The target is a CMP/dCMP-type deaminase domain-containing protein from Pseudomonadota, and the sequence used here may be just one domain of it. The site is mostly helical, with small hydrophobic side chains lying among arginines and glutamates.

Target sequence: MSAQAEPVLGDVDTGHLRRAIALSAHGRSRGNRPFGAVIVAGDGAVLAEAWCNTTETGDCTGHAETTAVRLASPQHGREALARATLYSSAEPCVMCAGAIFWAGIGRVVYGIDAVRLRHYRGERLDQRDAELSCRDVFAAAPIAITCIGPVLADEAAAVHEGAWKV

Starting design, a 66-residue minibinder: NSDWAEEIYALIDELREMIEDGDDDDDRMLDIIDEIMELLSRNVEGASNELYRAIIAVILRFANSR

A model of the two together, with the target as the first chain:
């Protein structure tokens, strides 16, 4: 049996994660960094869809996950978001983990993990992430946040090929 | 049979042909991508793995051709 297998998720979760990956490709086609996110309610309703818009807007906080949280949070109460899942094409950074925490979102599923993503980011200082895990943020939360990933990692990673300055 | 999925495949074919021909109408190609994603967004349930992979592939082909 594989000791390195990705978590196994059902078709509903993998479908929404693929949607986040498609959003990452869409954002890339518009010149943005290739990140996408979807927030889905407990009953299956899509509450928000977003891609990274930092290049498009000049807003350095315009990550896909934070943008999705900004769209969903004003429209939905914390009880509803506690039953929601955020799907991200990539492991959330510490900023986005904080946004997820403040939104009260109970579950996160992500595609490419931060370690693998760092190979694409390379060594340019303006492309490097802070090496602090979203799981460290969630572990500090007073209420449990389920974090699942990497999932569909190869599909999520493909969007990053050729997307980063060397 | 879903009409919206057939429309997406037709848009994929148009975009792929423009890329293969070396077309320089980036605005039209971006409009095609926008329409694909809008159709996908309106039909959140029912999109197959094959469809998602086709959409992602053509968008990446566009991005890599620029």
């Amino acid at each position: 049996m594989s000791a390195q297998a990705e978590p196994v998720l059902g078709d509903v979760d993998t479908g929404h994660l693929r949607r986040a990956i498609a959003l990452s490709a869409h954002g890339r086609s518009r010149g943005n960094r290739p990140f996408g996110a979807v927030i889905v309610a407990g009953d299956g309703a899509v509450l928000a869809e977003a891609w990274c818009n930092t290049t498009e807007t000049g807003d350095c906080t315009g990550h896909a996950e934070t943008t999705a949280v900004r769209l969903a949070s004003p429209q939905h109460g914390r009880e509803a978001l506690a039953r929601a899942t955020l799907y991200s094409s990539a492991e959330p950074c510490v900023m986005c983990a904080g946004a997820i925490f403040w939104a009260g979102i109970g579950r996160v599923v992500y595609g490419i993990d931060a370690v693998r993503l760092r190979h694409y980011r390379g060594e340019r200082l303006d492309q490097r992430d802070a090496e602090l895990s979203c799981r460290d943020v969630f572990a500090a939360a007073p209420i449990a946040i389920t974090c699942i990933g990497p999932v569909l990692a190869d599909e999520a990673a493909a969007v990053h090929e050729g997307a980063w300055k060397v | 049979n879903s009409d919206w999925a057939e429309e997406i495949y037709a848009l994929i074919d148009e975009l792929r042909e423009m890329i293969e021909d070396g077309d320089d109408d980036d605005d039209r190609m971006l409009d095609i991508i926008d329409e694909i994603m809008e159709l996908l967004s309106r039909n959140v349930e029912g999109a197959s793995n094959e469809l998602y992979r086709a959409i992602i592939a053509v968008i990446l082909r566009f991005a890599n051709s620029r």

All structures and binding effects described here are computed; none is measured.

Helices 2 and 3 of the binder lie against the target helix that runs through R18 to R30. Each design edits the running best, initially the starting design, and is compared with it.

## Design 1: L40M and L60F

Predicted binding after L40M and L60F is greatly reduced. In the running best, L40 on helix 2 makes a backbone hydrogen bond to target R19, and L60 on helix 3 rests against target R28, A158 and V159. The variant cannot be placed reliably. A rigid phenyl ring may crowd the space that leucine fills, but either edit could be responsible.

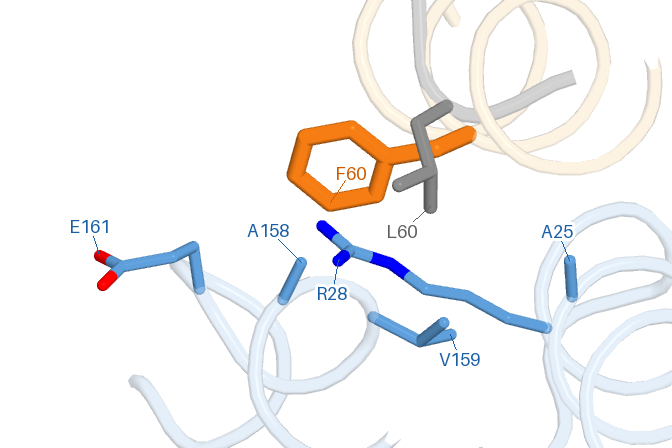
L60F beside target R28, A158 and V159, with the old side chain gray, the new one orange and target residues blue. In every panel, a dashed line is a polar contact in that particular model; only those that persist from model to model count as bonds in the text.

## Design 2: R42Y and A63R

With R42Y and A63R on the binder, computed affinity falls far below the running best. R42 on helix 2 has no persistent target partner, whereas A63 on helix 3 touches target R28. No dependable pose emerges. One plausible cause is that a long, positive side chain at 63 crowds and repels the target arginine.

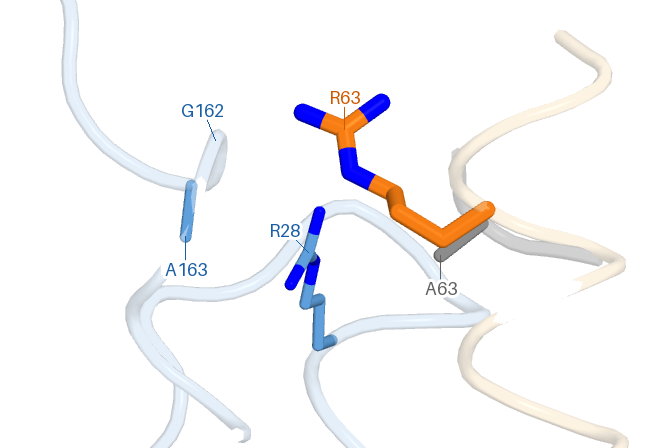
A63R near target R28, G162 and A163, with the variant laid onto the earlier pose.

## Design 3: I33V and F62M

Following I33V and F62M, the binder is predicted to bind much more weakly. I33 on helix 2 normally meets target H26, and F62 on helix 3 covers target S29. Both replacements stay hydrophobic, but one loses a carbon and the other its flat ring. Shape may matter here, although the new pose is too uncertain to tell.

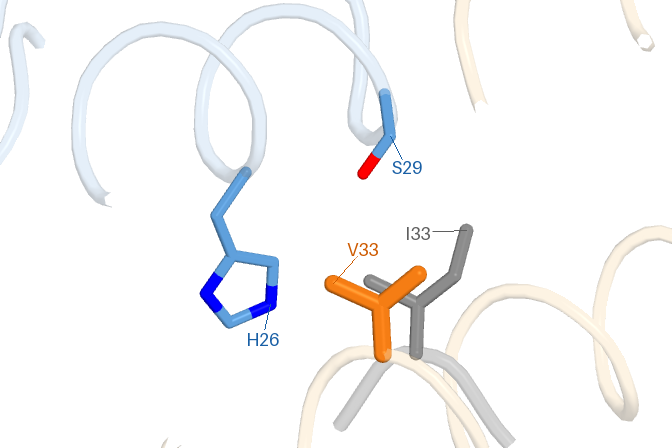
I33V near target H26 and S29, superimposed on the earlier pose.

## Design 4: I59E and L60R

I59E and L60R are expected to impair binding severely. These neighbours on helix 3 form a nonpolar patch, with I59 against target A25 and L60 against target R28, A158 and V159. The variant finds no convincing position. Burying charges against alanine and valine would strip them of water with little compensation, which may explain the loss.

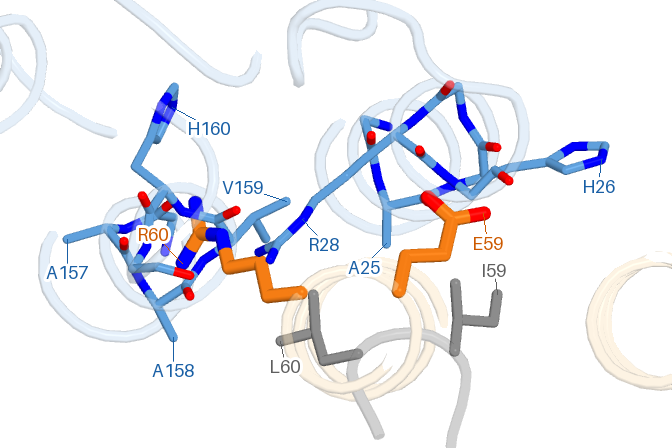
I59E and L60R near target A25, R28, A158 and V159, overlaid on the earlier pose.

## Design 5: L40Y and R53M

In the presence of L40Y and R53M, modelled binding appears greatly enhanced. On helix 2, position 40 trades its backbone hydrogen bond to target R19 for tyrosine packing against target A22. On helix 3, position 53 gives up a salt bridge to target E155, which methionine only grazes. Binder Y52 leaves its packing against target R19 and gains a hydrogen bond to target E155, while binder S41 loses one to target E49.

A small alanine plausibly leaves room for a broad ring, but neither edit can be credited alone. Both carry forward into the new running best.

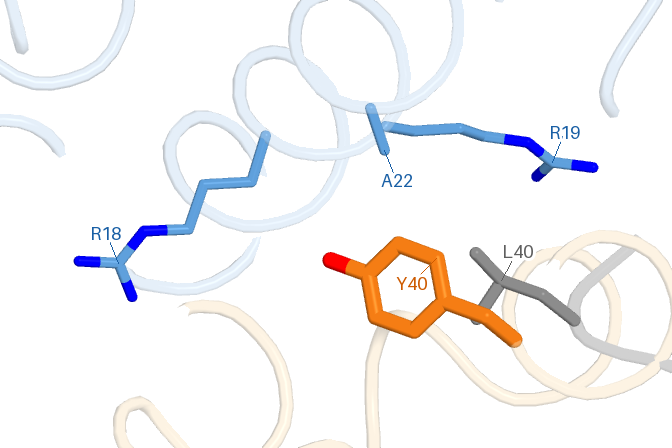
L40Y with target R18, R19 and A22.

## Design 6: M37F and Y40F

Computed binding after M37F and Y40F, both on helix 2, is sharply reduced. M37 spans target A22, L23 and H26; F37 no longer reaches L23. F40 meets target A22 just as tyrosine does. The cost could come from replacing a flexible chain with a stiff ring at 37, or from removing the hydroxyl at 40.

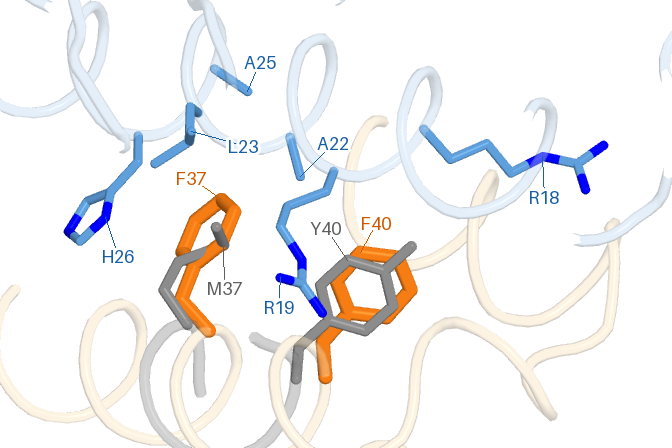
M37F and Y40F with target A22, L23 and H26.

## Design 7: N49Q and N64W

The N49Q and N64W variant has far lower predicted affinity than the running best. These asparagines sit toward opposite ends of helix 3, hydrogen bonding to target R18 and R28 respectively. Q49 merely leans on target R18, W64 brushes target G162, and the binder shifts. The two short polar side chains may help hold the helix in register.

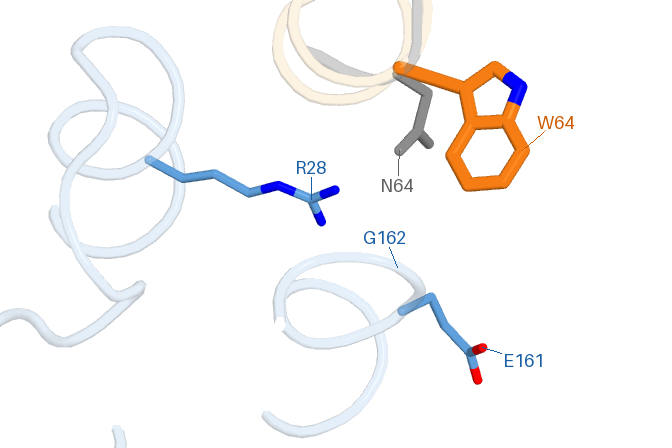
N64W with target R28, E161 and G162.

## Design 8: Y40H and F62L

Following Y40H and F62L, the modelled binder holds the target much more weakly. Y40 lies against target A22 and F62 against target S29, but their replacements have no trustworthy pose. Histidine is smaller and more polar than tyrosine, and leucine has no ring, so reduced surface coverage is a reasonable guess.

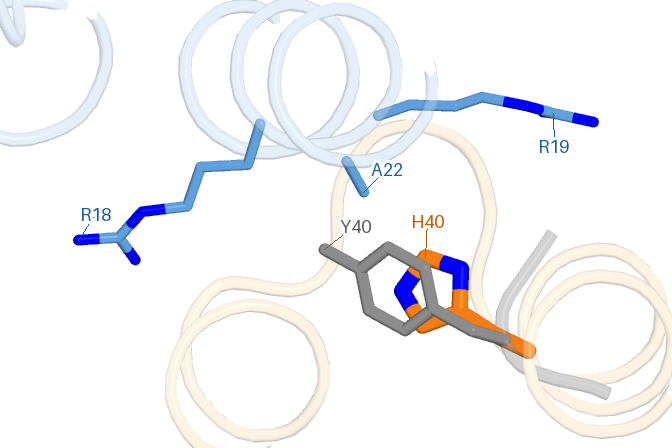
Y40H near target R18, R19 and A22, placed on the earlier pose.

## Design 9: I33P and S41A

I33P and S41A are predicted to impair binding greatly. On helix 2, I33 packs against target H26 and S41 makes a backbone hydrogen bond to target R19. Afterward, P33 only skims target H26 and S29, and A41 hardly reaches target R19 and E49. Nearby, binder L30 loses target R30. Proline lacks the amide hydrogen that a helix relies on, so local distortion may contribute.

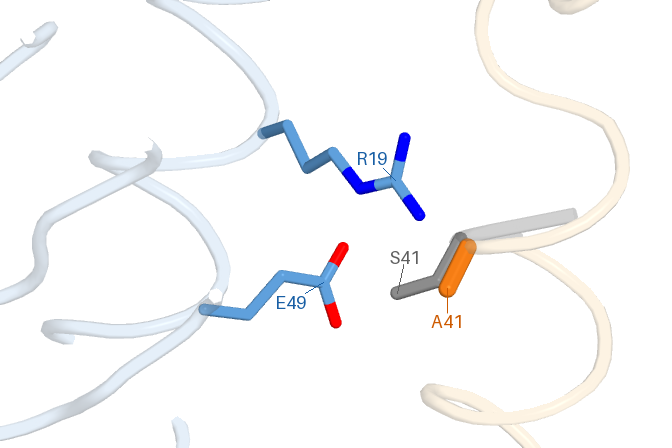
S41A with target R19 and E49.

## Design 10: Y40L and V44M

With Y40L and V44M present, computed binding appears greatly diminished. Restoring leucine at 40 exchanges packing on target A22 for the original backbone hydrogen bond to target R19. Further along helix 2, position 44 moves from target G15 and R19 to target V46, and binder Y52 loses target E155. Several starting contacts return even though M53 remains, suggesting that Y40 supports the newer arrangement, though V44M may share the blame.

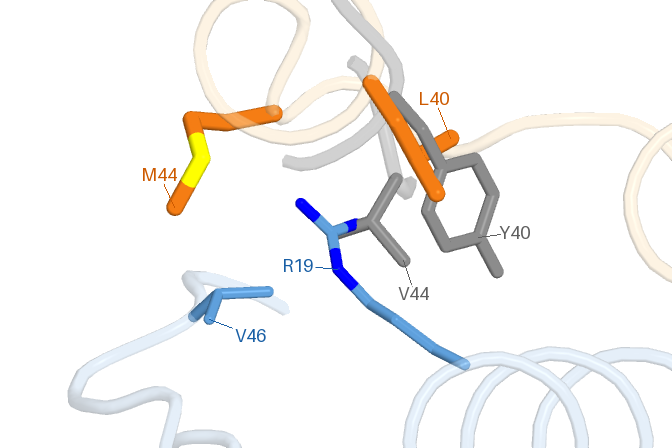
Y40L and V44M with target R19 and V46, the old binder laid onto the new pose.

## Design 11: D34E and N49Y

Predicted binding after D34E and N49Y drops steeply. D34 on helix 2 hydrogen bonds to target H26 and forms a salt bridge with target R30; E34, with the same charge, keeps neither. Position 49 abandons its hydrogen bond to target R18, with tyrosine instead bonding to target R19 and touching target L23. The whole binder shifts, so the losses at 34 could reflect either its extra length or displacement by the tyrosine.

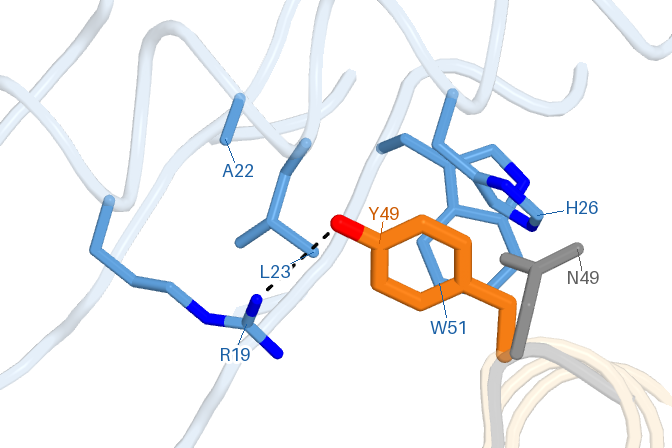
N49Y with target R19 and L23, the old binder overlaid on the new pose.

## Design 12: S41L and V44A

With S41L and V44A on the binder, predicted affinity rises above the running best. In place of serine's backbone hydrogen bond to target R19, L41 packs against target R19 and E49. A44 keeps valine's contact with target R19 but lets go of target G15.

Charged side chains have nonpolar stems that leucine can cover, and a smaller neighbour one helical turn away may give it room. Both edits join L40Y and R53M in the running best.

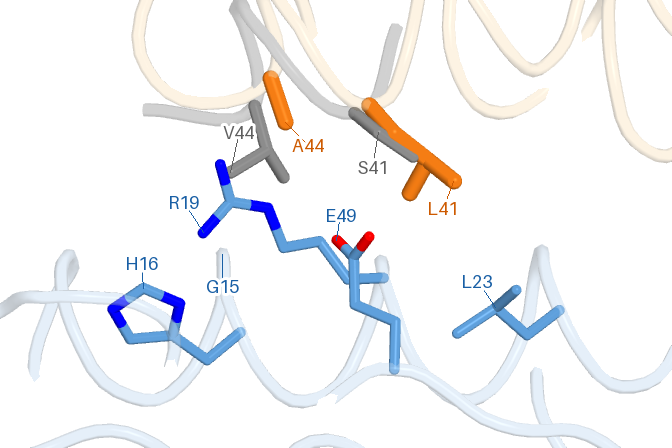
S41L and V44A with target G15, R19 and E49.

## Design 13: E45D and A63N

Following E45D and A63N, the binder is expected to bind about as strongly as before. E45 on helix 2 has no lasting contact, while D45 forms a salt bridge with target R19. N63 retains alanine's contact with target R28, touches target S29 and hydrogen bonds to the backbone of target A25 and S29. Binder L60 loses target R28. The new polar bonds may only repay the cost of displacing water, and neither edit is kept.

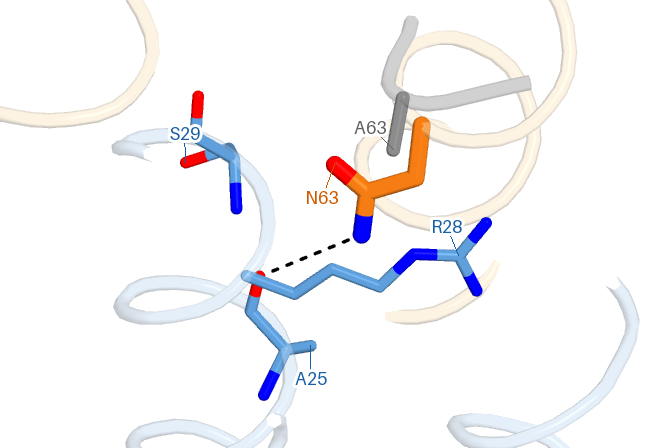
A63N with target A25, R28 and S29.

## Design 14: I56M and A57S

I56M and A57S make essentially no difference to modelled binding. On helix 3, I56 touches target A22, and the longer M56 adds target I21 and A25. Position 57 has no regular partner in either form. The wider packing may be offset by the cost of ordering a flexible methionine, or by binder L60 again losing target R28. The running best stands.

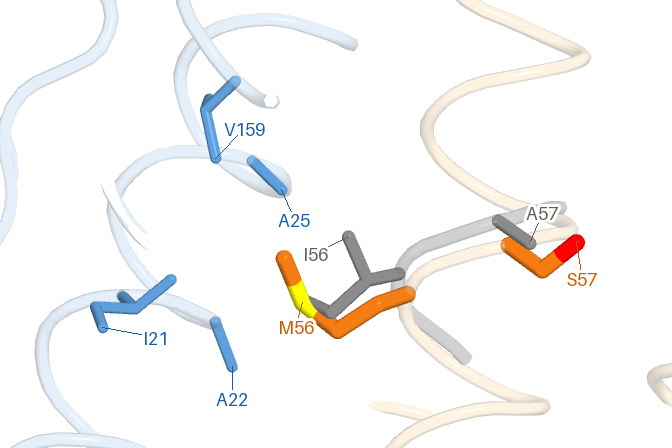
I56M and A57S with target I21, A22 and A25.

## Design 15: L41K and F62Y

In the presence of L41K and F62Y, predicted binding appears diminished. K41 replaces leucine's packing with a backbone hydrogen bond to target R19 and a salt bridge to target E49, while binder A44 loses target R19. Y62 covers target S29 as phenylalanine does. The salt bridge may be worth less than the nonpolar contact it replaces, though the added hydroxyl at 62 could also carry a cost.

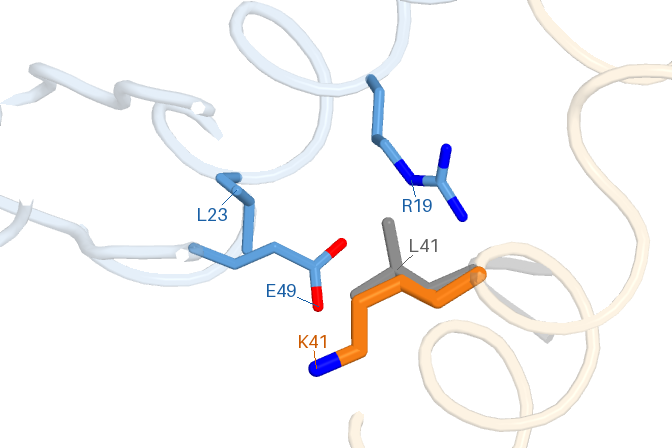
L41K with target R19, L23 and E49.

## Design 16: I56T and A63I

Computed binding after I56T and A63I is reduced. The smaller, polar T56 loses isoleucine's hold on target A22. I63 touches target S29 as well as R28, but binder N64 loses its hydrogen bond to that arginine and L60 its packing. Uncovering the target alanine and disturbing the end of helix 3 are both plausible causes.

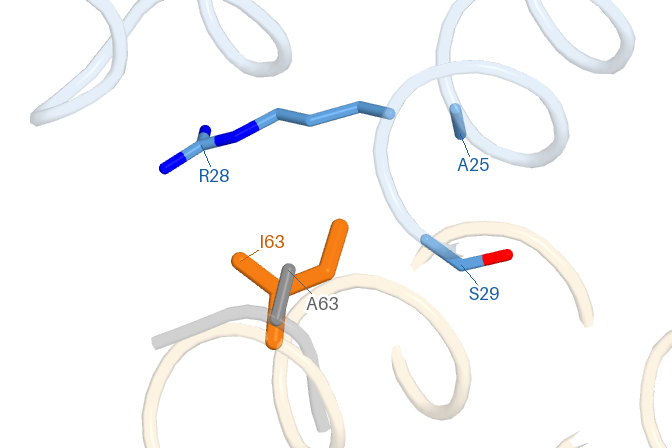
A63I with target A25, R28 and S29.

## Design 17: N49D and A63N

The N49D and A63N variant roughly matches the running best in predicted affinity. D49 turns the hydrogen bond to target R18 into a salt bridge. N63 adds contact with target S29 and a hydrogen bond to the backbone of target A25, while binder L60 loses target R28. Extra polar interactions again seem to bring no net gain, and the edits are not carried forward.

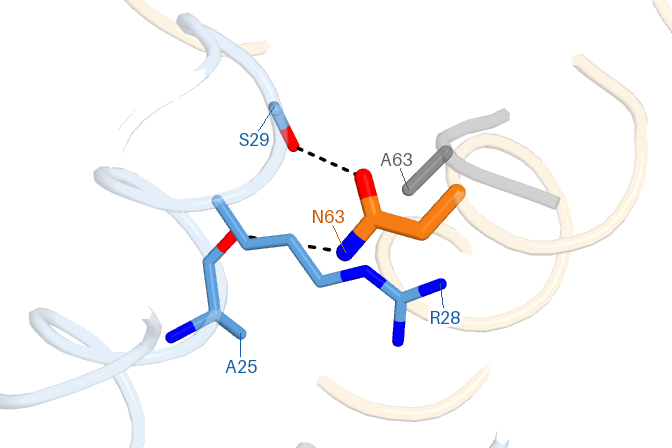
A63N beside target A25, R28 and S29.

## Design 18: I33S and M53Q

Following I33S and M53Q, the binder is predicted to bind more weakly. In the running best, I33 packs against target H26 and S29, and M53 against target E155. S33 hydrogen bonds to the same pair instead, while Q53 makes only glancing contact with target R18 and E155. Binder R66 gains a hydrogen bond to the backbone of target S29, yet these bonds apparently fail to replace the lost hydrophobic packing.

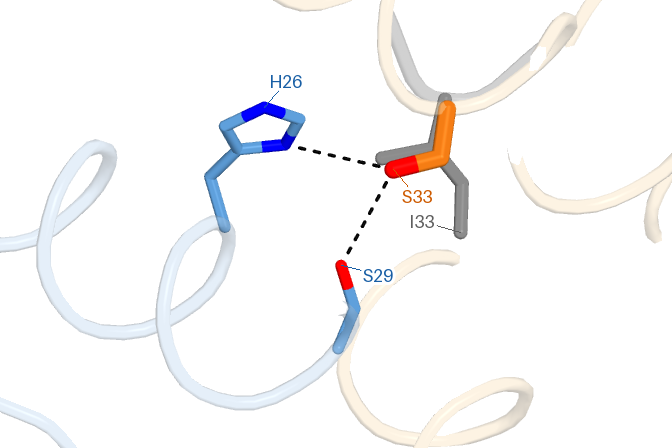
I33S with target H26 and S29.

## What the target wants

The best design overall is design 12, which carries L40Y, S41L, V44A and R53M. Its modelled interface is confident, and it is predicted to bind far better than the starting design.

Final sequence: NSDWAEEIYALIDELREMIEDGDDDDDRMLDIIDEIMELYLRNAEGASNELYMAIIAVILRFANSR

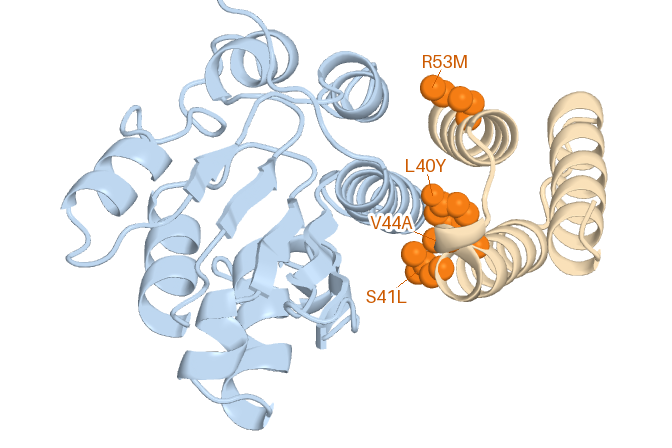
The final complex, with the target pale blue, the binder pale orange and side chains that differ from the start as orange spheres.

Because every design changes a pair of residues, preferences at single positions are inferences. The predictions favor hydrophobic coverage of the target helix. On binder helix 2, that means isoleucine at 33 against target H26 and S29, flexible methionine at 37 across target A22, L23 and H26, and tyrosine at 40 over target A22. Leucine at 41, paired with alanine at 44, covers target R19. On helix 3, they favor methionine at 53 beside target E155, isoleucine or methionine at 56 on target A22, and I59, L60 and F62 against target A25, V159 and S29 respectively.

Around this core, the predictions favor keeping the polar anchors: binder D34 to target H26 and R30, asparagine or aspartate at 49 to target R18, Y52 to target E155, and N64 to target R28. Binder position 63 accepts a compact alanine or asparagine.

They disfavor charges in the nonpolar patch at 59 and 60, proline within helix 2, bulky replacements at 49, 63 or 64, and smaller or more polar residues at 33 and 56. On this highly charged site, added hydrogen bonds and salt bridges do not reliably improve predicted binding, and trading well-fitted nonpolar packing for them is best avoided.